# Fitting a nanobody to ClpS

This site on the bacterial Clp protease adapter protein ClpS mixes greasy side chains with polar ones. Leucine, methionine and tyrosine offer surface to bury, while threonine, histidine and lysine bring groups that need water or another partner. A nanobody has to accommodate both. All structures and outcomes here are computed, and none comes from an experiment.

Target sequence: MRKRSPFPNILPPRADAGGPATAPGVIETISEETKTNLAPPWHVIVRNDPINLMTYVTMVFQKVFGYTRQKAERHMMEVHKRGQSIVWTGGREPAEHYVRVLQQYHLLALMEQAEP

Starting nanobody: DVQLQASGGGSVQAGGSLRLSCVASQNISSFLLLGWYRQVPGSQRERVALIARDETSYAGSVEGRFTISRDNAKNSIYLQMNNLKPEDSAVYYCRALDDKDYWGQGTQVTVSS

Modelled complex:
């Protein structure tokens, strides 16, 4: 069973209202979501890239999200073993920020809106 | 603000060895990723060898022949290249990455058959 809950004692930073930092794969799956005032949250996803070291990925998750080593390693192992991990979930603008930052660290990052 | 100086390139016959060095102007122990990349004219840079803390990774084409290492006391990163082949000819660049991405100026390796 995948972990669904974010680590409760870690508060993600708020990003400015920046432009989208979507990976190419996210662009091909973007859908129009204008149904309600309470839109579903956005998942930030990192996909496996065999070029990246497991230790490097762990340290990036700690640096970007402020995760403990244990939480960062769990996400890294999901990337390694399952091919991807939902590493953060929340509002659209912070998710766009995190995708952009993860891509600057050369990770295969994208975002998807959660299902209602 | 961080300078990387690559050296140790040169010309060598196939089957020979070279050792590349990269000296950083600052402490390298704080970088998340250190590595060597190479580029032939007209192509994109490709990964050769990476090191993060104690973990290393190599391109398949160089595995078993090349070894990345570092010496934190000398602020230096090394690439030992053994059993060199003509297809290893390229400009080799060292890299250091934390929240900023630093590249050395490159050192030419030429392997003649």
């Amino acid at each position: 069973m995948r972990k669904r809950s974010p680590f409760p004692n870690i508060l993600p930073p708020r990003a400015d209202a920046g432009g989208p930092a979507t990976a190419p794969g996210v662009i091909e799956t973007i859908s129009e979501e204008t149904k309600t005032n309470l839109a579903p949250p956005w998942h930030v996803i990192v996909r496996n890239d065999p070029i990246n070291l497991m230790t490097y990925v762990t340290m990036v998750f700690q640096k970007v999200f402020g995760y403990t080593r244990q939480k960062a390693e769990r996400h890294m192992m999901e990337v390694h073993k399952r091919g991807q991990s939902i590493v953060w979930t929340g509002g659209r603008e912070p998710a766009e920020h995190y995708v952009r930052v993860l891509q600057q660290y050369h990770l295969l990052a994208l975002m998807e809106q959660a299902e209602p | 603000d961080v300078q990387l100086q690559a050296s140790g390139g040169g010309s060598v016959q196939a089957g020979g060895s070279l050792r590349l060095s990269c000296v950083a102007s600052q402490n390298i122990s704080s970088f998340l990723l250190l590595g060597w990349y190479r580029q032939v004219p007209g192509s994109q840079r490709e990964r050769v060898a990476l090191i993060a803390r104690d973990e290393t990774s190599y391109a398949g084409s160089v595995e078993g022949r090349f070894t990345i290492s570092r010496d934190n006391a000398k602020n230096s990163i090394y690439l030992q290249m053994n059993n060199l082949k003509p297809e290893d000819s390229a400009v080799y660049y060292c890299r250091a990455l934390d929240d900023k991405d630093y590249w050395g100026q490159g050192t030419q390796v030429t392997v003649s058959s």

Residues are numbered sequentially along each chain, without an antibody numbering scheme. Mutations are always in the binder, and ClpS residues are marked "target". Each trial is compared with the parent, the best design so far.

## CDR1 and the neighboring loops

Trial 1. What does L32W+I51L+A52L do to the starting design?

Result: The modelled interface deteriorates sharply. In the parent, L32 in CDR1 rests on target Y56, M59 and Y105. In CDR2, A52 lies against target L53, T55 and Y56, and binder I51 grazes target L53. The variant has no reliable pose. Enlarging two packed side chains may crowd the interface, but no single mutation can be blamed.

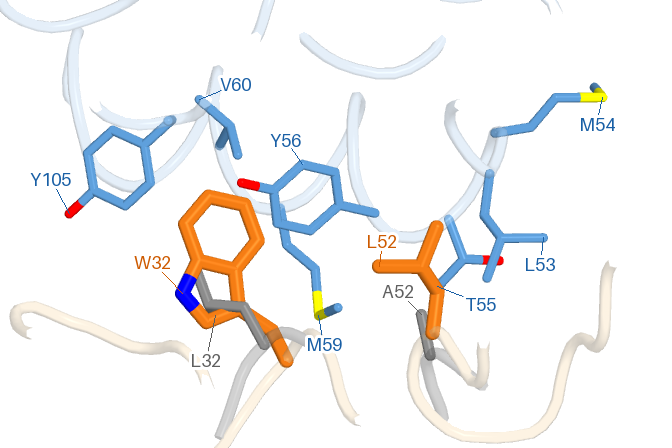
L32W and A52L, laid onto the parent's pose near target L53, T55, Y56, M59 and Y105, with old side chains gray, new ones orange and target residues blue. Throughout, dashed lines are the polar contacts of just the one model drawn; the text goes by what most predictions agree on, which may be fewer bonds.

Trial 2. How does L32S fare alone?

Result: It is a far poorer predicted binder. Serine is short and polar, so it probably cannot replace leucine's nonpolar contact with target Y56, M59 and Y105. No dependable binding arrangement emerges.

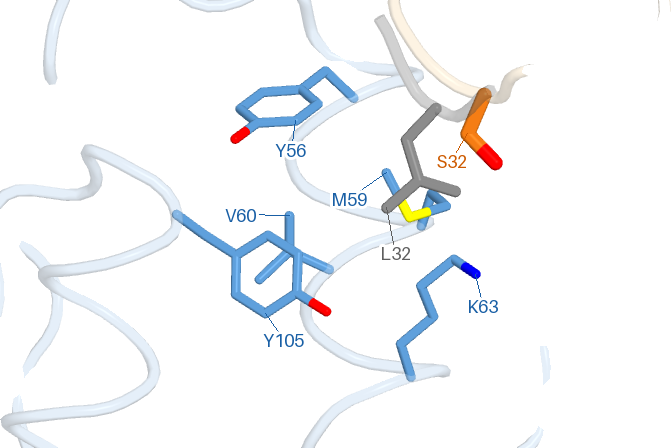
L32S beside target Y56, M59 and Y105.

Trial 3. What follows from L32G+L50R+L97P?

Result: The variant scores far below the parent and cannot be placed with confidence. Glycine removes the side chain at 32, arginine puts a charge where L50 meets target L53, and proline constrains CDR3 where L97 meets target Y56 and H106. Any of these could be costly.

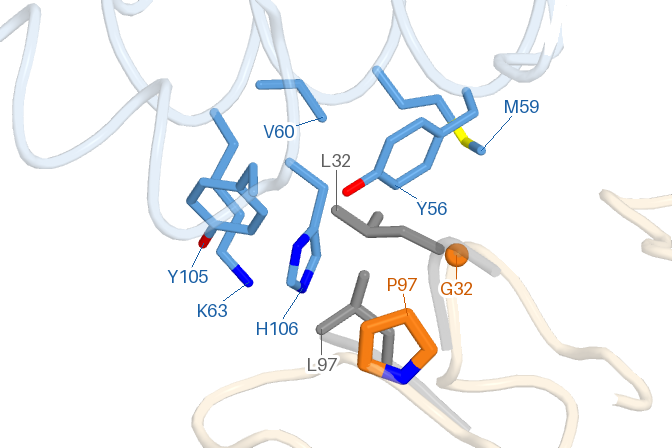
L32G and L97P, laid onto the parent's pose near target Y56, M59, Y105 and H106.

## CDR2 and the edge of CDR3

Trial 4. What is the effect of D99N in CDR3?

Result: The modelled interface is about as good as before, and the parent stays. D99 only brushes target K63 and Y105, whereas the neutral asparagine settles against target Y105. Neither the charge nor the added contact appears to matter much.

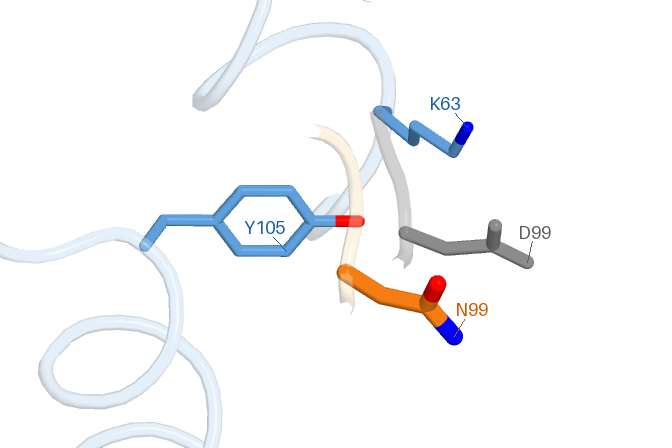
D99N beside target K63 and Y105.

Trial 5. How does CDR2 respond to A52W?

Result: A much weaker binder is expected, and its pose is uncertain. Alanine's methyl group sits against target L53, T55 and Y56, a space that probably cannot hold tryptophan's double ring.

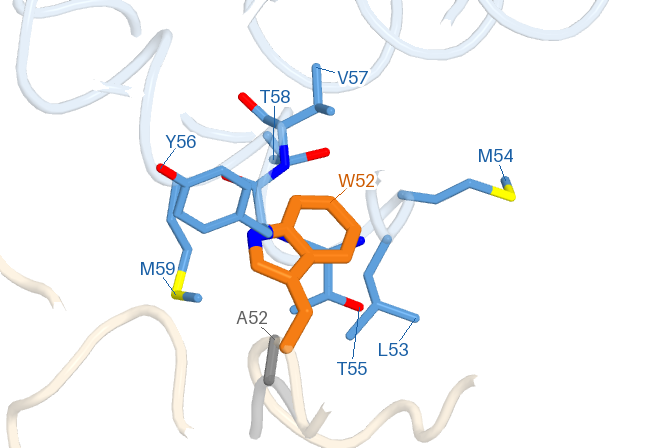
A52W, laid onto the parent's pose near target L53, T55 and Y56.

Trial 6. What happens one position along, with R53L?

Result: The variant scores about level with the parent and is not kept. Binder R53 skims target T55 and M59, while leucine makes fuller contact with target T55. Tolerance of such different side chains suggests a peripheral position.

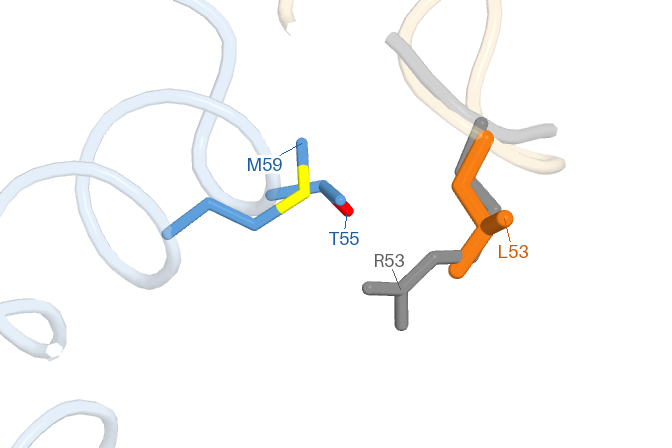
R53L beside target T55 and M59.

Trial 7. How does R53S+E55K+R95Y compare?

Result: Predicted binding is far poorer, with no trustworthy pose. Parent E55 hydrogen-bonds to target T55 and to the backbone of target M54 and T55, and lysine cannot accept hydrogen bonds as a carboxylate does. That is a plausible cause, but the trial also replaces R95, which bonds to target H106, and shortens the lightly engaged R53.

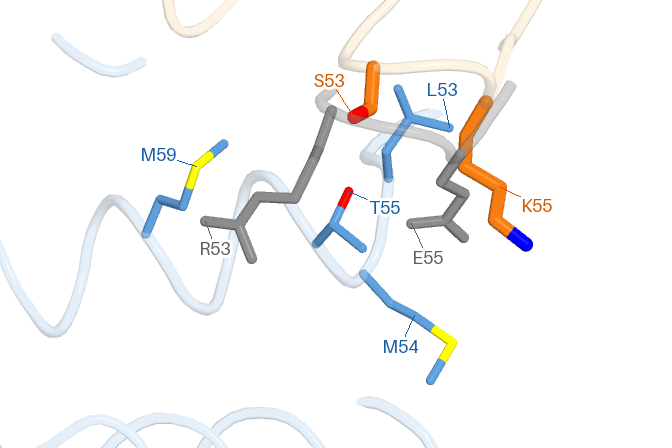
E55K and R53S beside target L53, M54, T55 and M59.

Trial 8. What comes of L50I+T56Y+D98E?

Result: The modelled interface deteriorates greatly, leaving the pose unresolved. In the parent, L50 leans on target L53, binder T56 grazes it, and D98 brushes target K63 and Y105. The mutations shift a branch point, add a ring and lengthen an acid, and the old contacts do not reveal which matters.

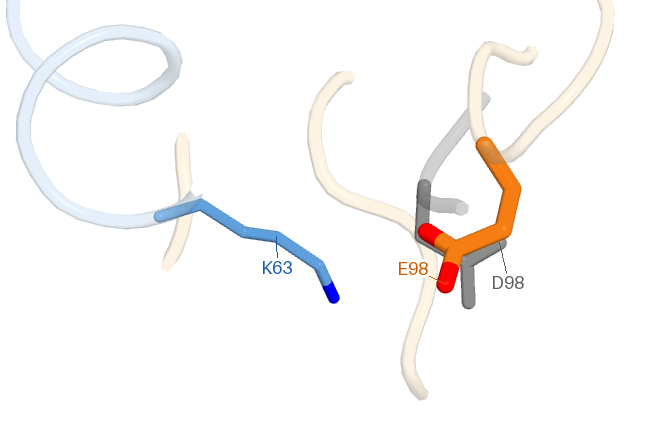
D98E beside target K63.

Trial 9. What does A52Y do?

Result: It scores far below the parent and yields no convincing pose. Tyrosine offers a hydroxyl, but its ring probably overfills alanine's place against target L53, T55 and Y56.

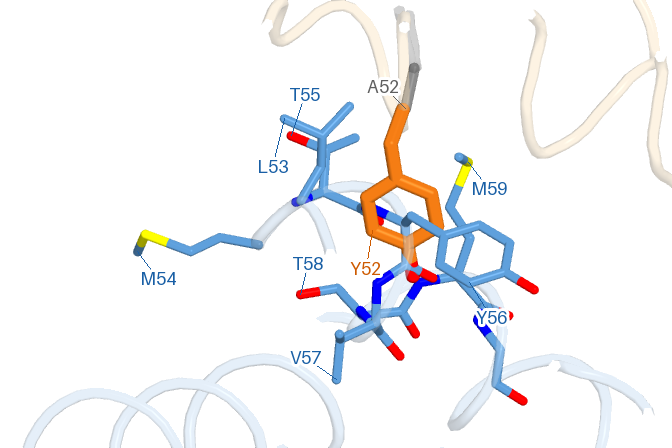
A52Y, laid onto the parent's pose near target L53, T55 and Y56.

Trial 10. And A52F, the same ring without the hydroxyl?

Result: This too is expected to be a much weaker binder, again without a reliable pose. All three aromatics fare alike in place of alanine, which points to bulk more than polarity.

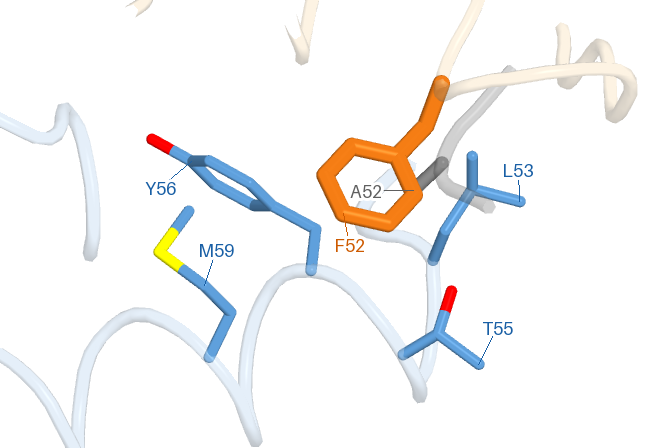
A52F beside target L53, T55, Y56 and M59.

## CDR3 and the target's aromatic residues

Trial 11. What is the effect of L97I?

Result: The modelled interface improves, and the variant becomes the parent. Leucine lies against target Y56 and H106, whereas isoleucine only lightly touches these and target Y105. Binder S57 also loses its contact with target L53. These contacts do not explain the gain, though branching nearer the backbone might suit the loop's shape.

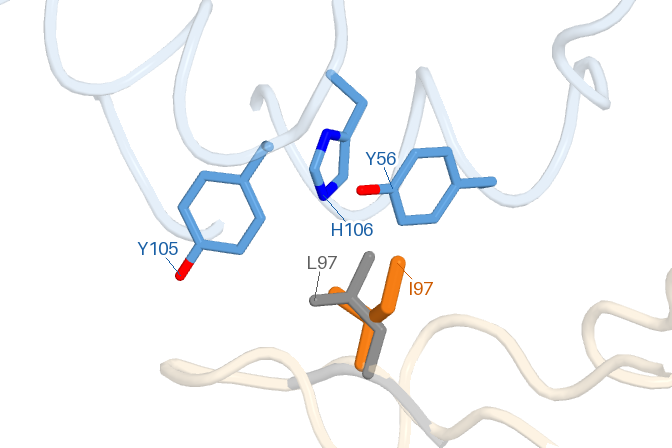
L97I beside target Y56, Y105 and H106.

Trial 12. How does I97N compare with this parent?

Result: It is a poorer predicted binder. Asparagine trades isoleucine's light contacts for a hydrogen bond to target Y56. A buried amide must give up its bonds to water, so a nonpolar side chain may suit these rings better.

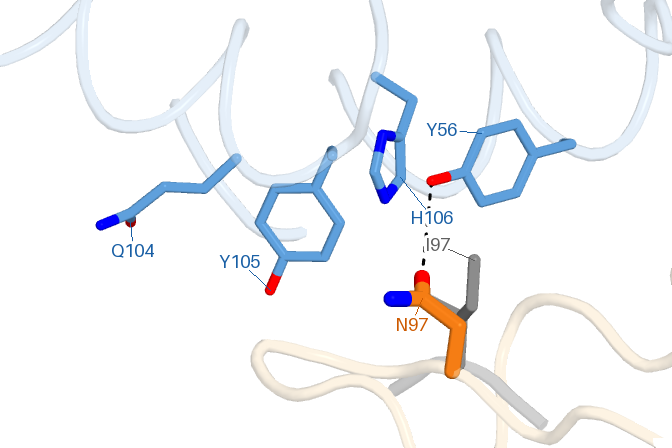
I97N beside target Y56, Y105 and H106.

Trial 13. What does the charge reversal D98K do?

Result: A stronger binder is expected, and D98K is carried forward. The parent's backbone hydrogen bond from D98 to target Y105 disappears, and lysine just grazes target K63 and Y105. Binder I97 now packs against target Y56 and Y105, while framework R47 loses contact with target I51. Attraction to the positive target K63 cannot be the reason, so the benefit may come from repositioning CDR3.

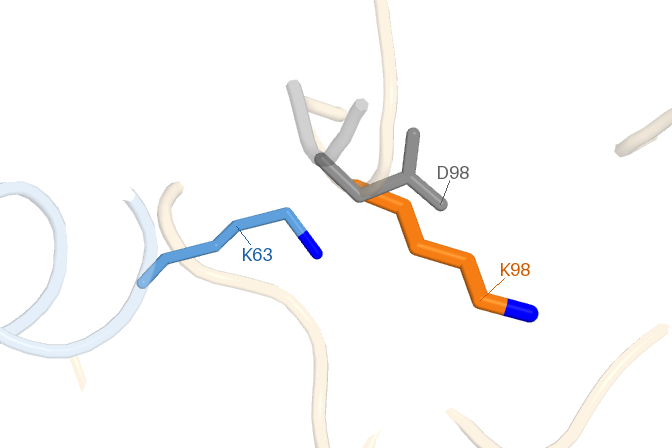
D98K beside target K63.

## The surface around target Y56 and L53

Trial 14. What happens with L33T in CDR1?

Result: The variant scores far below the parent, with no dependable pose. L33 rests on target Y56, and the shorter, more polar threonine probably covers that ring poorly.

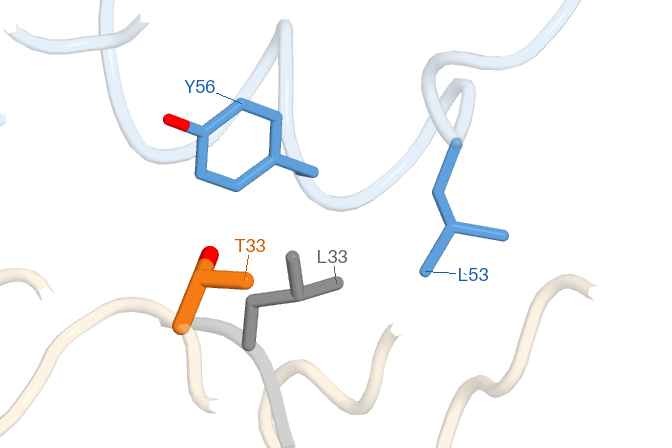
L33T beside target L53 and Y56.

Trial 15. What does L50N+I51L+R95H do?

Result: This is a better predicted binder, and all three mutations pass into the new parent. N50 and L51 only graze target L53, much as their predecessors do, and N50 lacks leucine's slight contact with target I51. H95 has no steady partner, so the hydrogen bond from R95 to target H106 is gone. Elsewhere, L32 extends its packing to target V60 and K63, and R47 regains target I51. The gain may reflect a better seating of the whole nanobody, but no one mutation can take the credit.

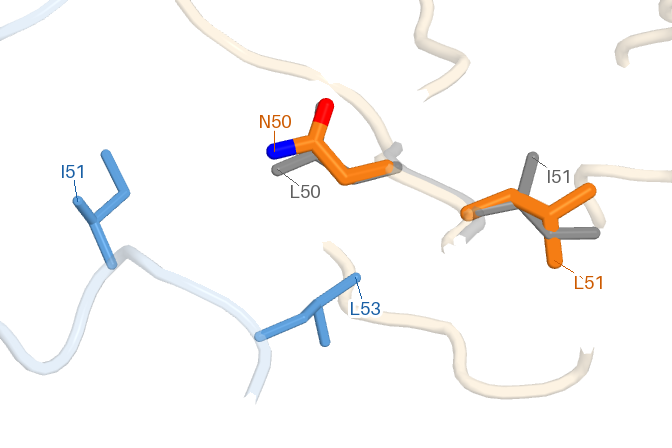
L50N and I51L beside target I51 and L53, with the old binder laid onto the new pose.

Trial 16. How does L32F fare in this setting?

Result: The modelled interface deteriorates. Phenylalanine meets the same residues as leucine: target Y56, M59, V60, K63 and Y105. However, a backbone hydrogen bond that the parent now makes from K98 to target K63 is lost, suggesting that the larger ring disturbs the fit of CDR3.

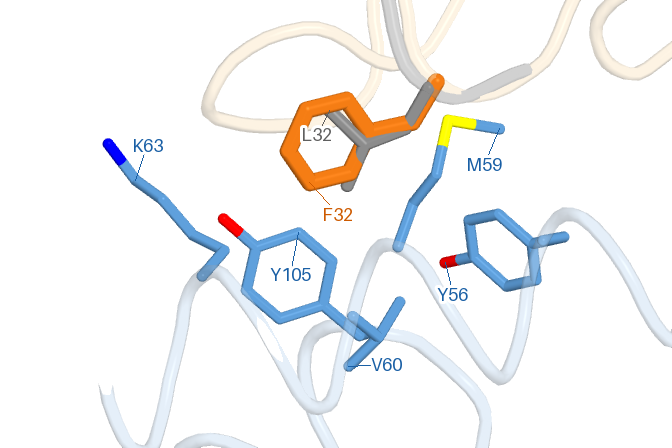
L32F among target Y56, M59, V60, K63 and Y105.

Trial 17. What about L32V?

Result: It is expected to be a weaker binder. Valine keeps target Y56 and M59 but no longer packs against target V60, K63 or Y105. Together with serine and phenylalanine, it suggests that this position needs leucine's reach and shape as well as its nonpolar character.

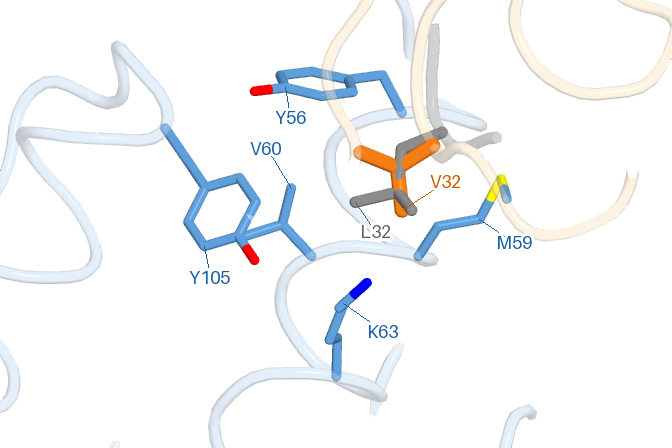
L32V among target Y56, M59, V60, K63 and Y105.

Trial 18. What is the effect of L33W?

Result: Predicted binding is far poorer, and no confident placement emerges. Tryptophan may be too large for leucine's place against target Y56. Given the outcome with threonine, this spot seems to favor a medium-sized nonpolar side chain.

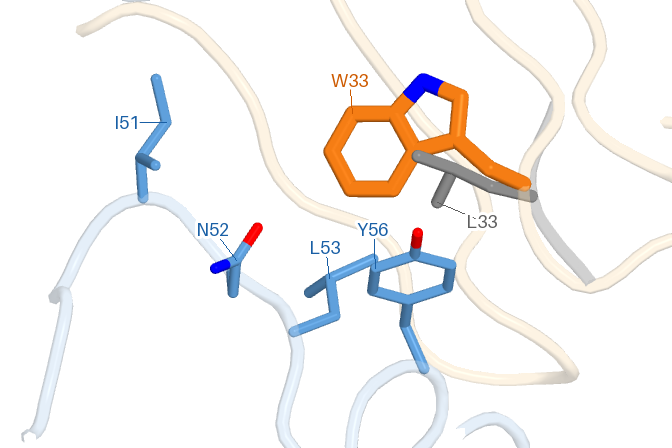
L33W, laid onto the parent's pose near target I51, L53 and Y56.

## What ClpS wants from a binder

The best design comes from trial 15 and carries L50N+I51L+R95H+L97I+D98K. It is a far better predicted binder than the start, with a confidently modelled interface.

Final nanobody: DVQLQASGGGSVQAGGSLRLSCVASQNISSFLLLGWYRQVPGSQRERVANLARDETSYAGSVEGRFTISRDNAKNSIYLQMNNLKPEDSAVYYCHAIKDKDYWGQGTQVTVSS

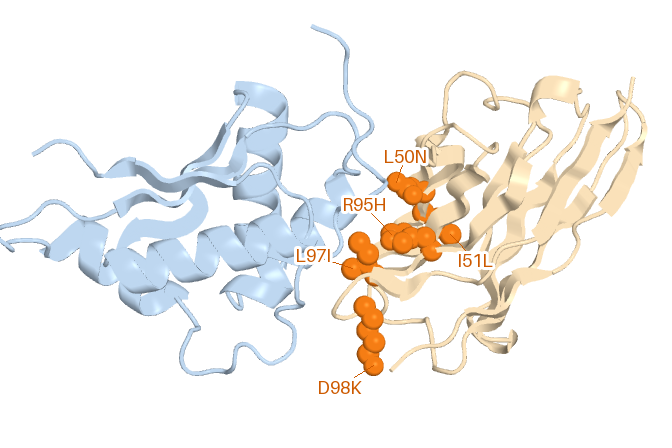
The final complex, with the target pale blue, the binder pale orange and side chains that differ from the start as orange spheres.

The predictions favor closely fitted nonpolar side chains around target Y56. Leucine at 32 spans the helical surface from target Y56 to K63 and reaches target Y105, and leucine at 33 adds to the cover of target Y56. Position 52 does best with the small alanine, and position 97 with isoleucine against both target tyrosines.

Polar contacts flank this core. E55 bonds to target M54 and T55, and D101 to target H106, though neither is tested alone. Lysine is favored over aspartate at 98, and in the final model it bonds to target K63 through the backbone. R47 and S57 rest on target I51 and L53, while N50, L51 and H95 are supported only as a set. Positions 53 and 99 tolerate the single changes tried, although R53 ends up near the like charge of target R69.

The predictions argue against aromatic rings at 32, 33 and 52, shorter side chains at 32 and 33, and asparagine at 97, even when it adds a hydrogen bond.